Nanobody swaps at the surface of a DUF2141 protein

The target is a DUF2141 domain-containing protein from Bacteroidota. The site spans a group of strands, their neighbouring loops and a helical stretch, mixing lysines with hydrophobic side chains. All structures and binding outcomes here are computed predictions, and nothing has been measured in an assay.

Target sequence: MQTVLTYLALLLTTWFLGAQNSVAVTITGFDSNNGNVKIGLYNSEDSFLKSPFKAATKPVVGEKVQITFTNIPEGVYAISVFHDEDADHIFDMYLGLLPAEDYGTSNNAFNPFGPPQWKNAVFEVGTGDVVQQEIRIR

Starting nanobody (VHH): QVQLVESGGGLVQPGGSLRLSCAASGFSFEDSDMTWVRQAPGKGPEWIAVIYTEGWVRRTDSTKGRFTISRDNAKNTLYLQMTSLKPEDTALYYCAKLDFFTNGPEYRGPGTQVTVSS

Co-folded model of the target and the binder:
């Protein structure tokens, strides 16, 4: 009896410690199938559009691109995406500029008067969540 | 502190092979697009290949498929397998982390010299 209860307790602790959250992103609205889409996941206002917590680069194939960020801690997050149609210009783009077009954010929080704002793009990730974000590039 | 340290260069005869390594630390390697660049004496930098976070690659045509970029995210290491080396491949080879927003080289290593000579 004691050995079985100890064994079950160890199994339960490994399950609890192994629980991880996910953010599933579906991106649409590409105006061409050239180049890549760049996806950034941000975990703070100070890092938003500056330093992604997680990042991915995927080729644009078909009408949508899907990516899942796994092992995401509980917290608040925002997402940026942008279409890099000229992926062969690795050394030609030193200016650090976001395109005026071909971008999207979590919550589709487009800002016609300037860059996207953290407060409009944030979403929460809770324990056991698989958060879905559908983002349309404009 | 970001560090990129290349190794595996040296003197090799034409037709030979080398495997370059780039050990990375101080940033999230798995979340970064990585590239190899070479610079021959008196020339500007020449992009060789890029490997993206999801593992797909693009390569320059100038090496005619002789060079293969790869990554091992568990070891935070970038590789360049070079084969059928020619004297024109003589250069300083360095790895770089690309800036997420600009695709420019945000951080680069000091490089490893590759010399192809009889």
């Amino acid at each position: 009896m004691q050995t079985v209860l100890t064994y079950l307790a160890l199994l339960l602790t490994t399950w609890f410690l192994g629980a991880q959250n996910s953010v599933a992103v579906t991106i649409t609205g590409f105006d061409s199938n050239n180049g890549n889409v760049k996806i950034g996941l941000y975990n703070s206002e100070d890092s938003f559009l500056k330093s992604p917590f997680k990042a991915a680069t995927k080729p644009v194939v078909g009408e949508k691109v899907q990516i899942t960020f796994t092992n995401i801690p509980e917290g608040v997050y925002a997402i940026s995406v942008f279409h890099d149609e000229d992926a062969d210009h690795i050394f030609d783009m030193y200016l650090g500029l976001l395109p005026a077009e071909d971008y999207g954010t979590s919550n589709n929080a487009f800002n016609p008067f300037g860059p996207p704002q953290w407060k409009n793009a944030v979403f929460e990730v809770g324990t056991g969540d698989v958060v879905q974000q559908e983002i349309r590039i404009r | 502190q970001v560090q990129l340290v290349e190794s595996g260069g040296g003197l090799v005869q034409p037709g030979g092979s080398l495997r370059l390594s780039c050990a990375a630390s101080g940033f999230s390697f798995e979340d970064s697009d990585m590239t190899w660049v070479r610079q021959a004496p008196g020339k500007g930098p020449e992009w060789i290949a890029v490997i993206y976070t999801e593992g797909w690659v693009r390569r320059t045509d100038s090496t005619k498929g002789r060079f293969t970029i790869s990554r091992d995210n568990a070891k935070n290491t970038l590789y360049l397998q070079m084969t059928s080396l020619k004297p024109e491949d003589t250069a300083l080879y360095y790895c770089a982390k690309l800036d997420f927003f600009t695709n420019g080289p945000e951080y680069r290593g000091p490089g490893t010299q590759v010399t192809v000579s009889s």

Numbering runs sequentially along each chain and follows no antibody scheme. In the starting model, the binder's CDR1 faces target K38 and K54, and CDR2 runs along target A56 to P59. CDR3 reaches the surface around target K38 and F82, and joins the framework in covering the helical target residues I90 and F91. Each step makes a swap in the working design, the best sequence so far, and is judged against it.

1. Y52R replaces a CDR2 tyrosine that rests against target T57. Once it is introduced, the binder is predicted to become much weaker, and the starting design stays. The variant cannot be placed reliably on the target. Possibly a flexible cation is a poor substitute for a ring so close to the target's lysines.

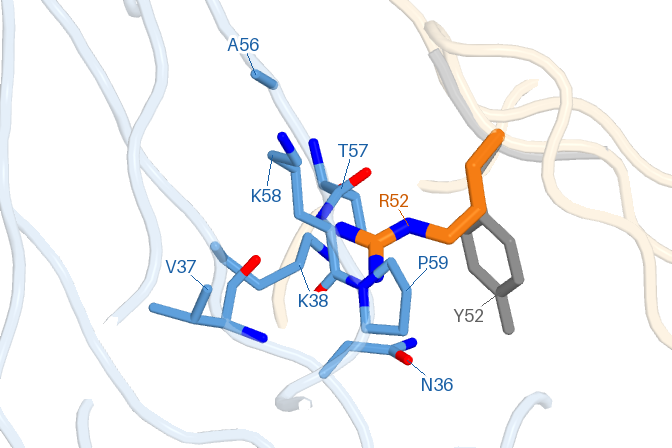
Y52R laid onto the earlier design's pose near target N36, K38 and T57, with the old side chain gray, the new one orange and target residues blue. Here and below, any dashes link polar atoms that lie close in one sampled model; the description keeps to bonds found in a majority of the models.

2. D31Q changes a CDR1 aspartate that touches target K54 and A55, forming a salt bridge with the lysine and a hydrogen bond to the alanine's backbone. The swap lowers predicted affinity and is dropped. Glutamine keeps the hydrogen bond and still touches K54, but the salt bridges to that lysine from binder positions 30 and 31 both disappear. Lost charge pairing is the likely cost.

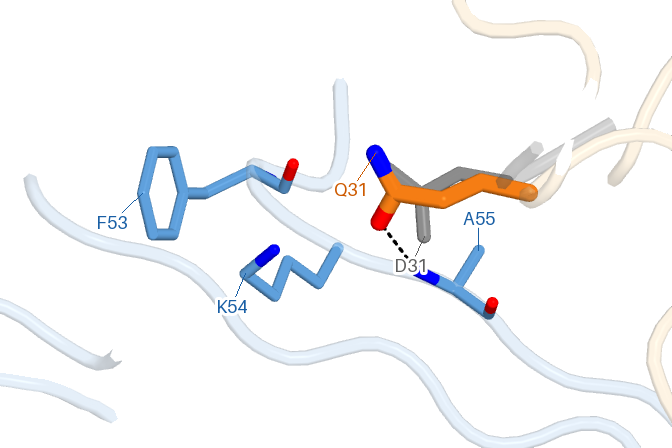
D31Q beside target F53, K54 and A55.

3. F100Y adds a hydroxyl to a CDR3 ring nestled among target K38, I39, G40, P52, A55 and F82. The variant is modelled to engage the target far less strongly than the working design and is set aside. Tyrosine keeps most contacts and gains a hydrogen bond to the target G40 backbone, while binder D31 no longer sits snugly against target A55. The new bond probably cannot repay the cost of fitting a polar group into this pocket.

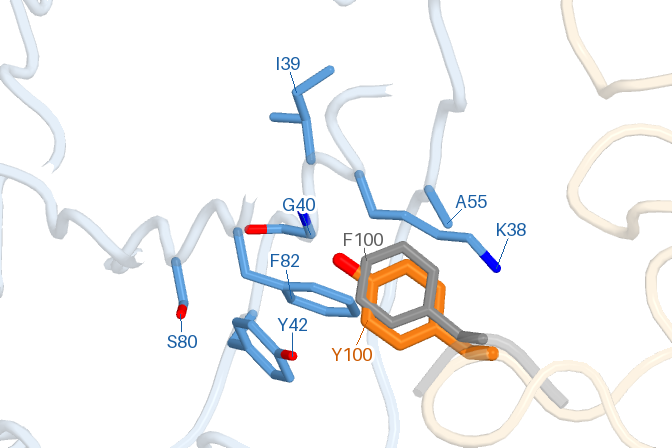
F100Y among target K38, G40, Y42, A55 and F82.

4. D33L replaces a CDR1 aspartate that forms a salt bridge with target K38 and a hydrogen bond with target T57. Against the working design, the variant is predicted to bind far more weakly, so aspartate stays. No dependable bound arrangement emerges. Leucine can make neither polar interaction, and presumably leaves the lysine short of a countercharge.

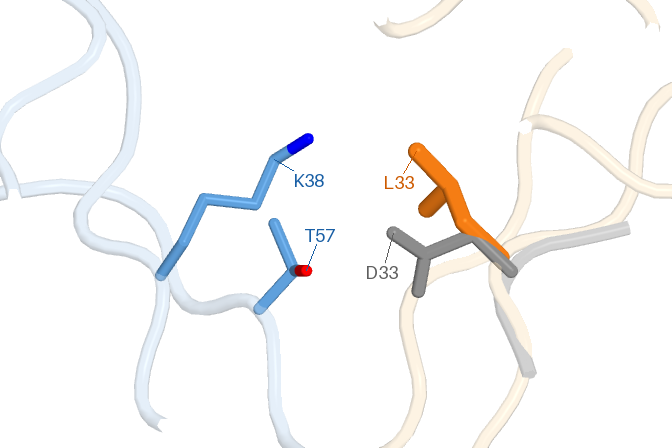
D33L with target K38 and T57.

5. R58G removes a CDR2 side chain that only grazes target A87 and D88. With this swap the binder becomes weaker in the prediction, and arginine is retained. Glycine makes no lasting contact. Binder N103 gains contact with target I90, but binder V37 and P105 lose target F91, and binder D31 loosens against target A55. These scattered changes suggest that arginine helps set the loop's shape or the binder's seating.

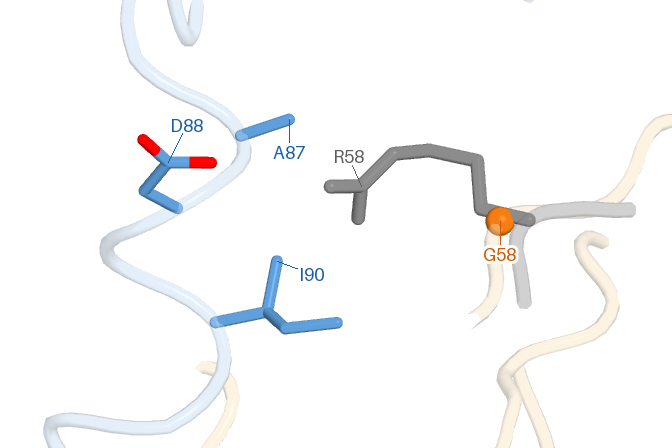
R58G near target A87, D88 and I90.

6. W56D exchanges a CDR2 tryptophan that lies against target N36, K58 and P59 and hydrogen bonds to the target T57 backbone. The swap renders the binder more potent in predicted binding, and it enters the working design. Aspartate keeps only the P59 contact, and binder F100 loses touch with target G40, so the contacts do not explain the gain. A small acid may suit the positive surroundings of target K58, although no salt bridge appears.

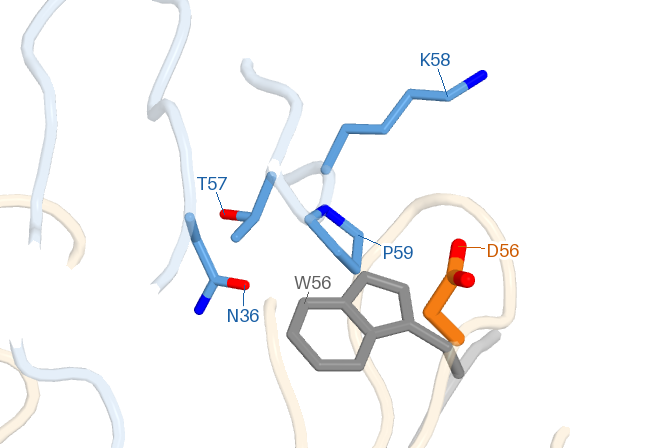
W56D beside target N36, T57, K58 and P59.

7. E30S shortens a CDR1 glutamate that forms a salt bridge with target K54. The variant is expected to engage the target about as strongly as the working design and is not adopted. Serine gives up the bridge and merely brushes target A55. Neighbouring binder D31 may be partner enough for the lysine.

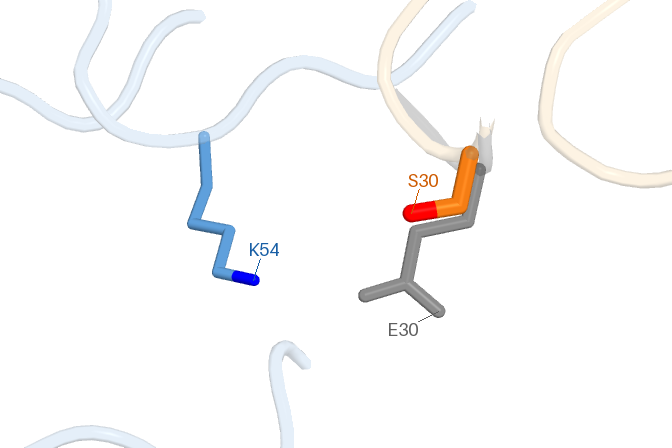
E30S with target K54.

8. F100W enlarges the CDR3 ring held among target K38, I39, P52, A55 and F82. Set beside the working design, the variant has much weaker computed binding and is discarded. Tryptophan keeps those neighbours and reaches target G40, but binder D33 loses its salt bridge to target K38, and binder D31 eases away from target A55. The larger ring seems to fit at the expense of CDR1.

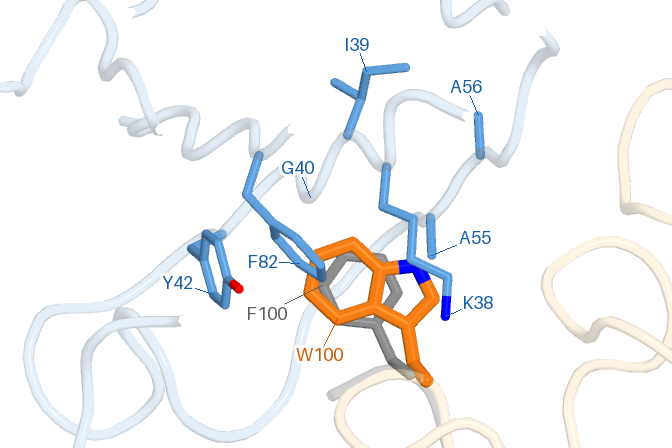
F100W among target K38, I39, G40, A55 and F82.

9. D56L replaces the binder's new aspartate, which touches target P59. Once leucine is introduced, predicted binding weakens, so D56 stays. Leucine also touches P59, and binder F100 regains target G40, so lost contact is not the explanation. With both leucine and tryptophan trailing aspartate, this position appears to prefer polarity or negative charge to hydrophobic bulk.

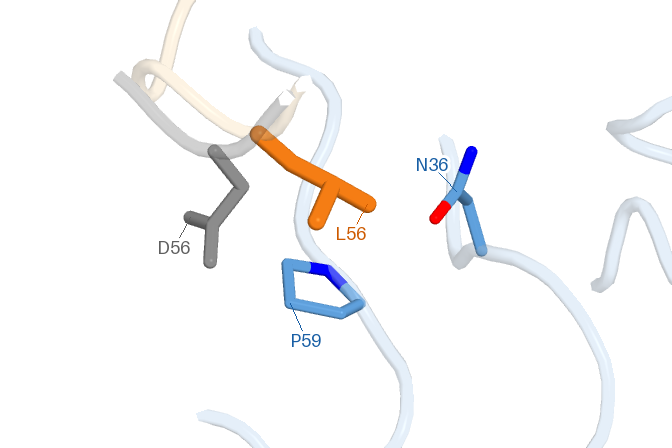
D56L near target N36 and P59.

10. T102I alters a CDR3 threonine in glancing contact with target G96. The swap renders the binder far less potent in modelled binding and is not kept. The variant has no trustworthy placement, and so light an original contact does not explain the loss. The loop may need a small or polar residue here to hold its shape.

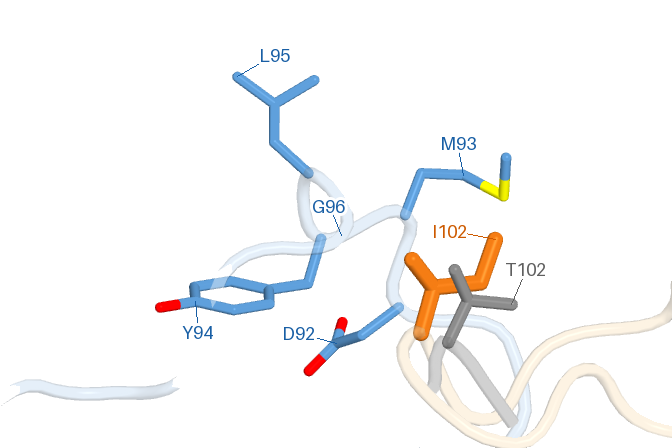
T102I alongside the target stretch from D92 to G96.

11. F100E puts an acid in place of the binder ring that sits among target K38, I39, P52, A55 and F82. This variant is predicted to engage far less strongly than the working design, which is unchanged. Its position on the target is uncertain. Despite the nearby lysine, burying a carboxylate in a largely nonpolar pocket is probably costly, as is losing the ring.

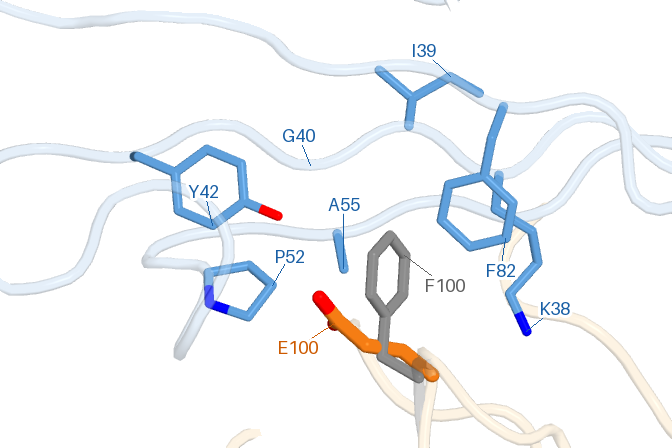
F100E laid onto the earlier design's pose among target K38, I39, P52, A55 and F82.

12. T35P changes a CDR1 threonine that has no persistent contact with the target. Variant and working design come out about equal in predicted binding, and threonine stays. Proline likewise makes no lasting contact, though binder F100 picks up target G40. The position seems to contribute little directly to the interface.

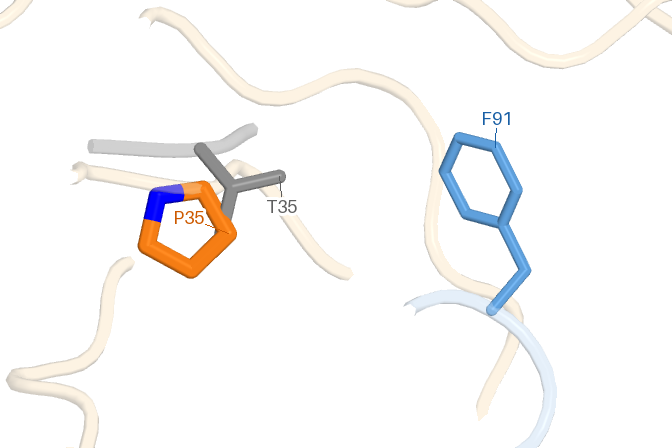
T35P with target F91.

13. L98K replaces a leucine in the binder's CDR3 that lightly touches target I90. With lysine in place, the binder is expected to become much weaker, and the swap is dropped. No reliable complex is obtained. A likely reason is that the charge lands beside hydrophobic target I90 and F91, where it would be poorly solvated.

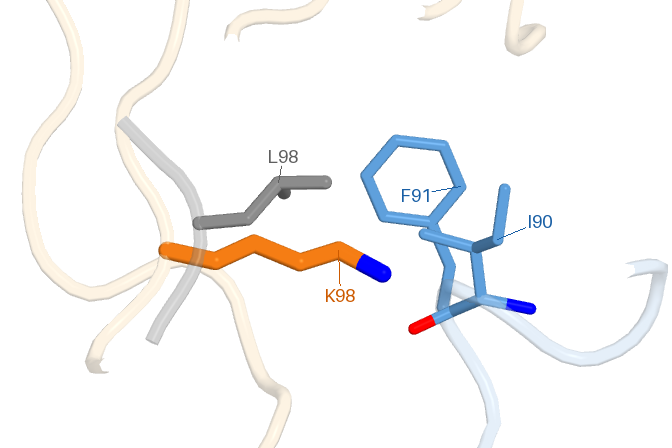
Binder L98K laid onto the earlier design's pose beside target I90 and F91.

14. N103H changes a CDR3 asparagine that hydrogen bonds to target K38 and D84 and leans on target I90. The swap makes the binder less potent in computed binding, so asparagine remains. Histidine touches K38 and D84 but hydrogen bonds only to D84, and the I90 contact goes. The compact amide is probably better shaped to accept a bond from the lysine while donating one to the aspartate.

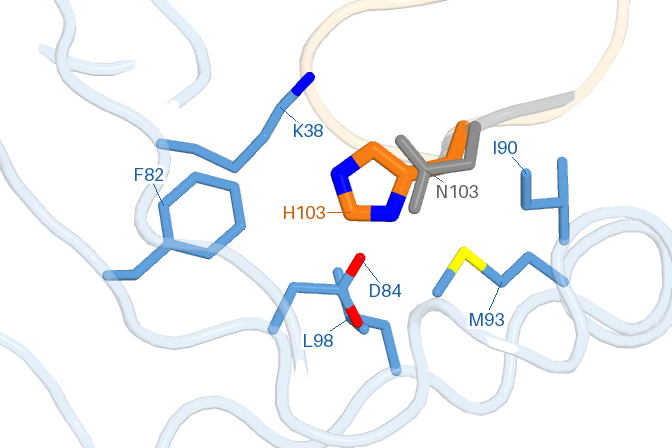
N103H among target K38, F82, D84 and I90.

15. E54L replaces a CDR2 glutamate that, in the working design, lies against target I67. The variant is predicted to engage the target more strongly and becomes the working design. Leucine keeps the I67 contact, while binder D56 gains a salt bridge to target K58 and binder R58 a hydrogen bond to target N36. Leucine is plausibly the better match for isoleucine, and removing a competing acid may free the lysine to pair with D56.

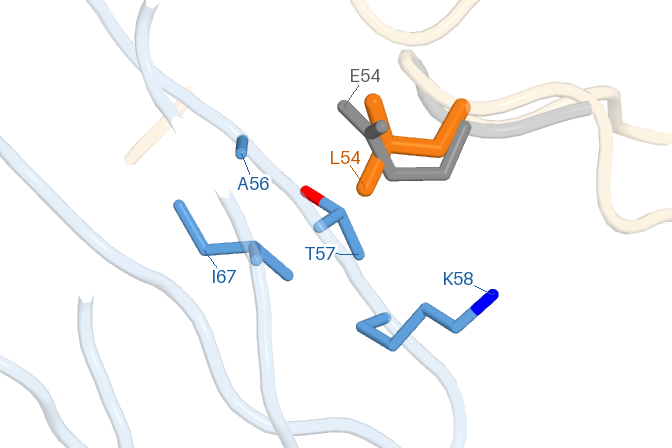
E54L near target A56, T57, K58 and I67.

16. G104R adds a long side chain to a CDR3 glycine that just skims target Y94. Compared with the working design, the variant is modelled to bind about the same, and it is not carried forward. Arginine settles against target G96. There appears to be room here, but the added contact brings no evident benefit.

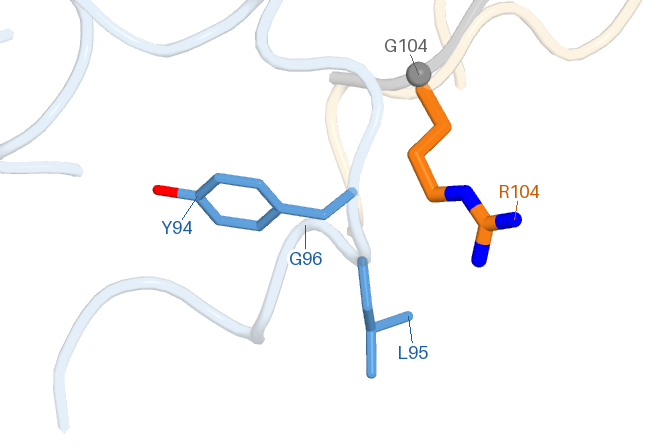
G104R beside target Y94, L95 and G96.

17. Y52K replaces the CDR2 tyrosine, which now rests on target N36 and T57 and hydrogen bonds to N36. Once the swap is made, predicted binding becomes far weaker, and tyrosine stays. The variant finds no convincing bound position. As with arginine, the cause could be the missing ring, the added positive charge or both.

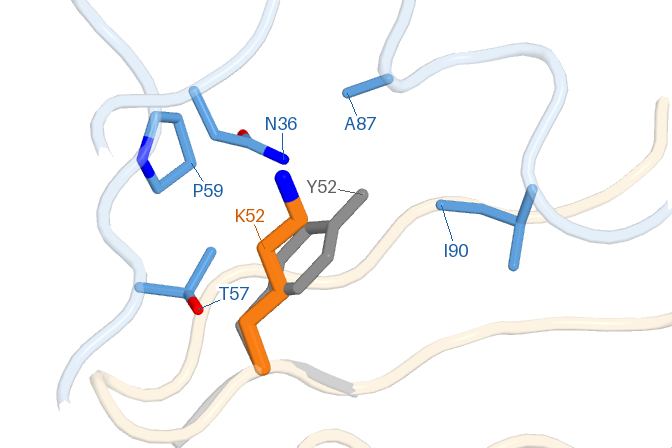
Y52K laid onto the earlier design's pose near target N36, T57 and P59.

The best design overall is E54L/W56D. It is predicted to bind far better than the starting nanobody, and its interface is modelled with confidence.

Final sequence: QVQLVESGGGLVQPGGSLRLSCAASGFSFEDSDMTWVRQAPGKGPEWIAVIYTLGDVRRTDSTKGRFTISRDNAKNTLYLQMTSLKPEDTALYYCAKLDFFTNGPEYRGPGTQVTVSS

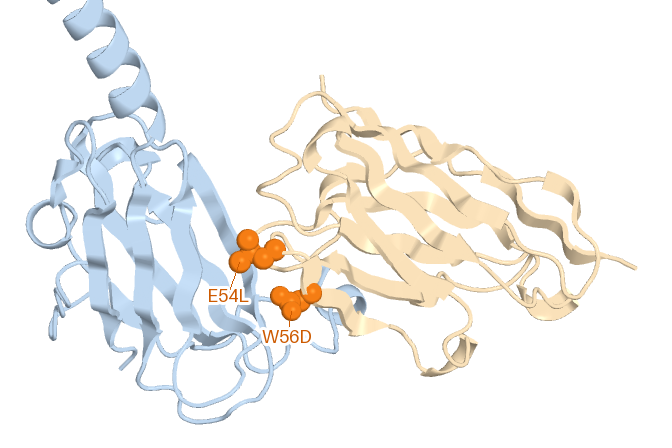
The whole final complex, with the target pale blue, the binder pale orange and the E54L/W56D side chains as orange spheres.

For this target, the predictions favor a closely fitted hydrophobic centre with polar partners for the lysines. Binder position 100 does best with phenylalanine in the pocket lined by target I39, P52, A55 and F82. Target K38 is best served by an acid at binder 33 and an asparagine at binder 103, and target K54 by an acid at binder 31. Binder F101, P105, V37 and P45 add hydrophobic contact in the final model, though no swap tests them.

In the binder's CDR2, the predictions favor tyrosine at 52 against target N36 and T57, leucine at 54 against target I67, aspartate at 56 near target K58, and arginine at 58 reaching target N36 and D88. Binder positions 30, 35 and 104 each tolerate the swap tried, without gain. The changes to avoid in the binder are a larger or more polar residue at 100, a positive charge at 52 or 98, loss of the acid at 31 or 33, and added hydrophobic bulk at 56 or 102. Light contact is no guarantee that a position is free to change, as the predicted losses at binder 58, 98 and 102 show.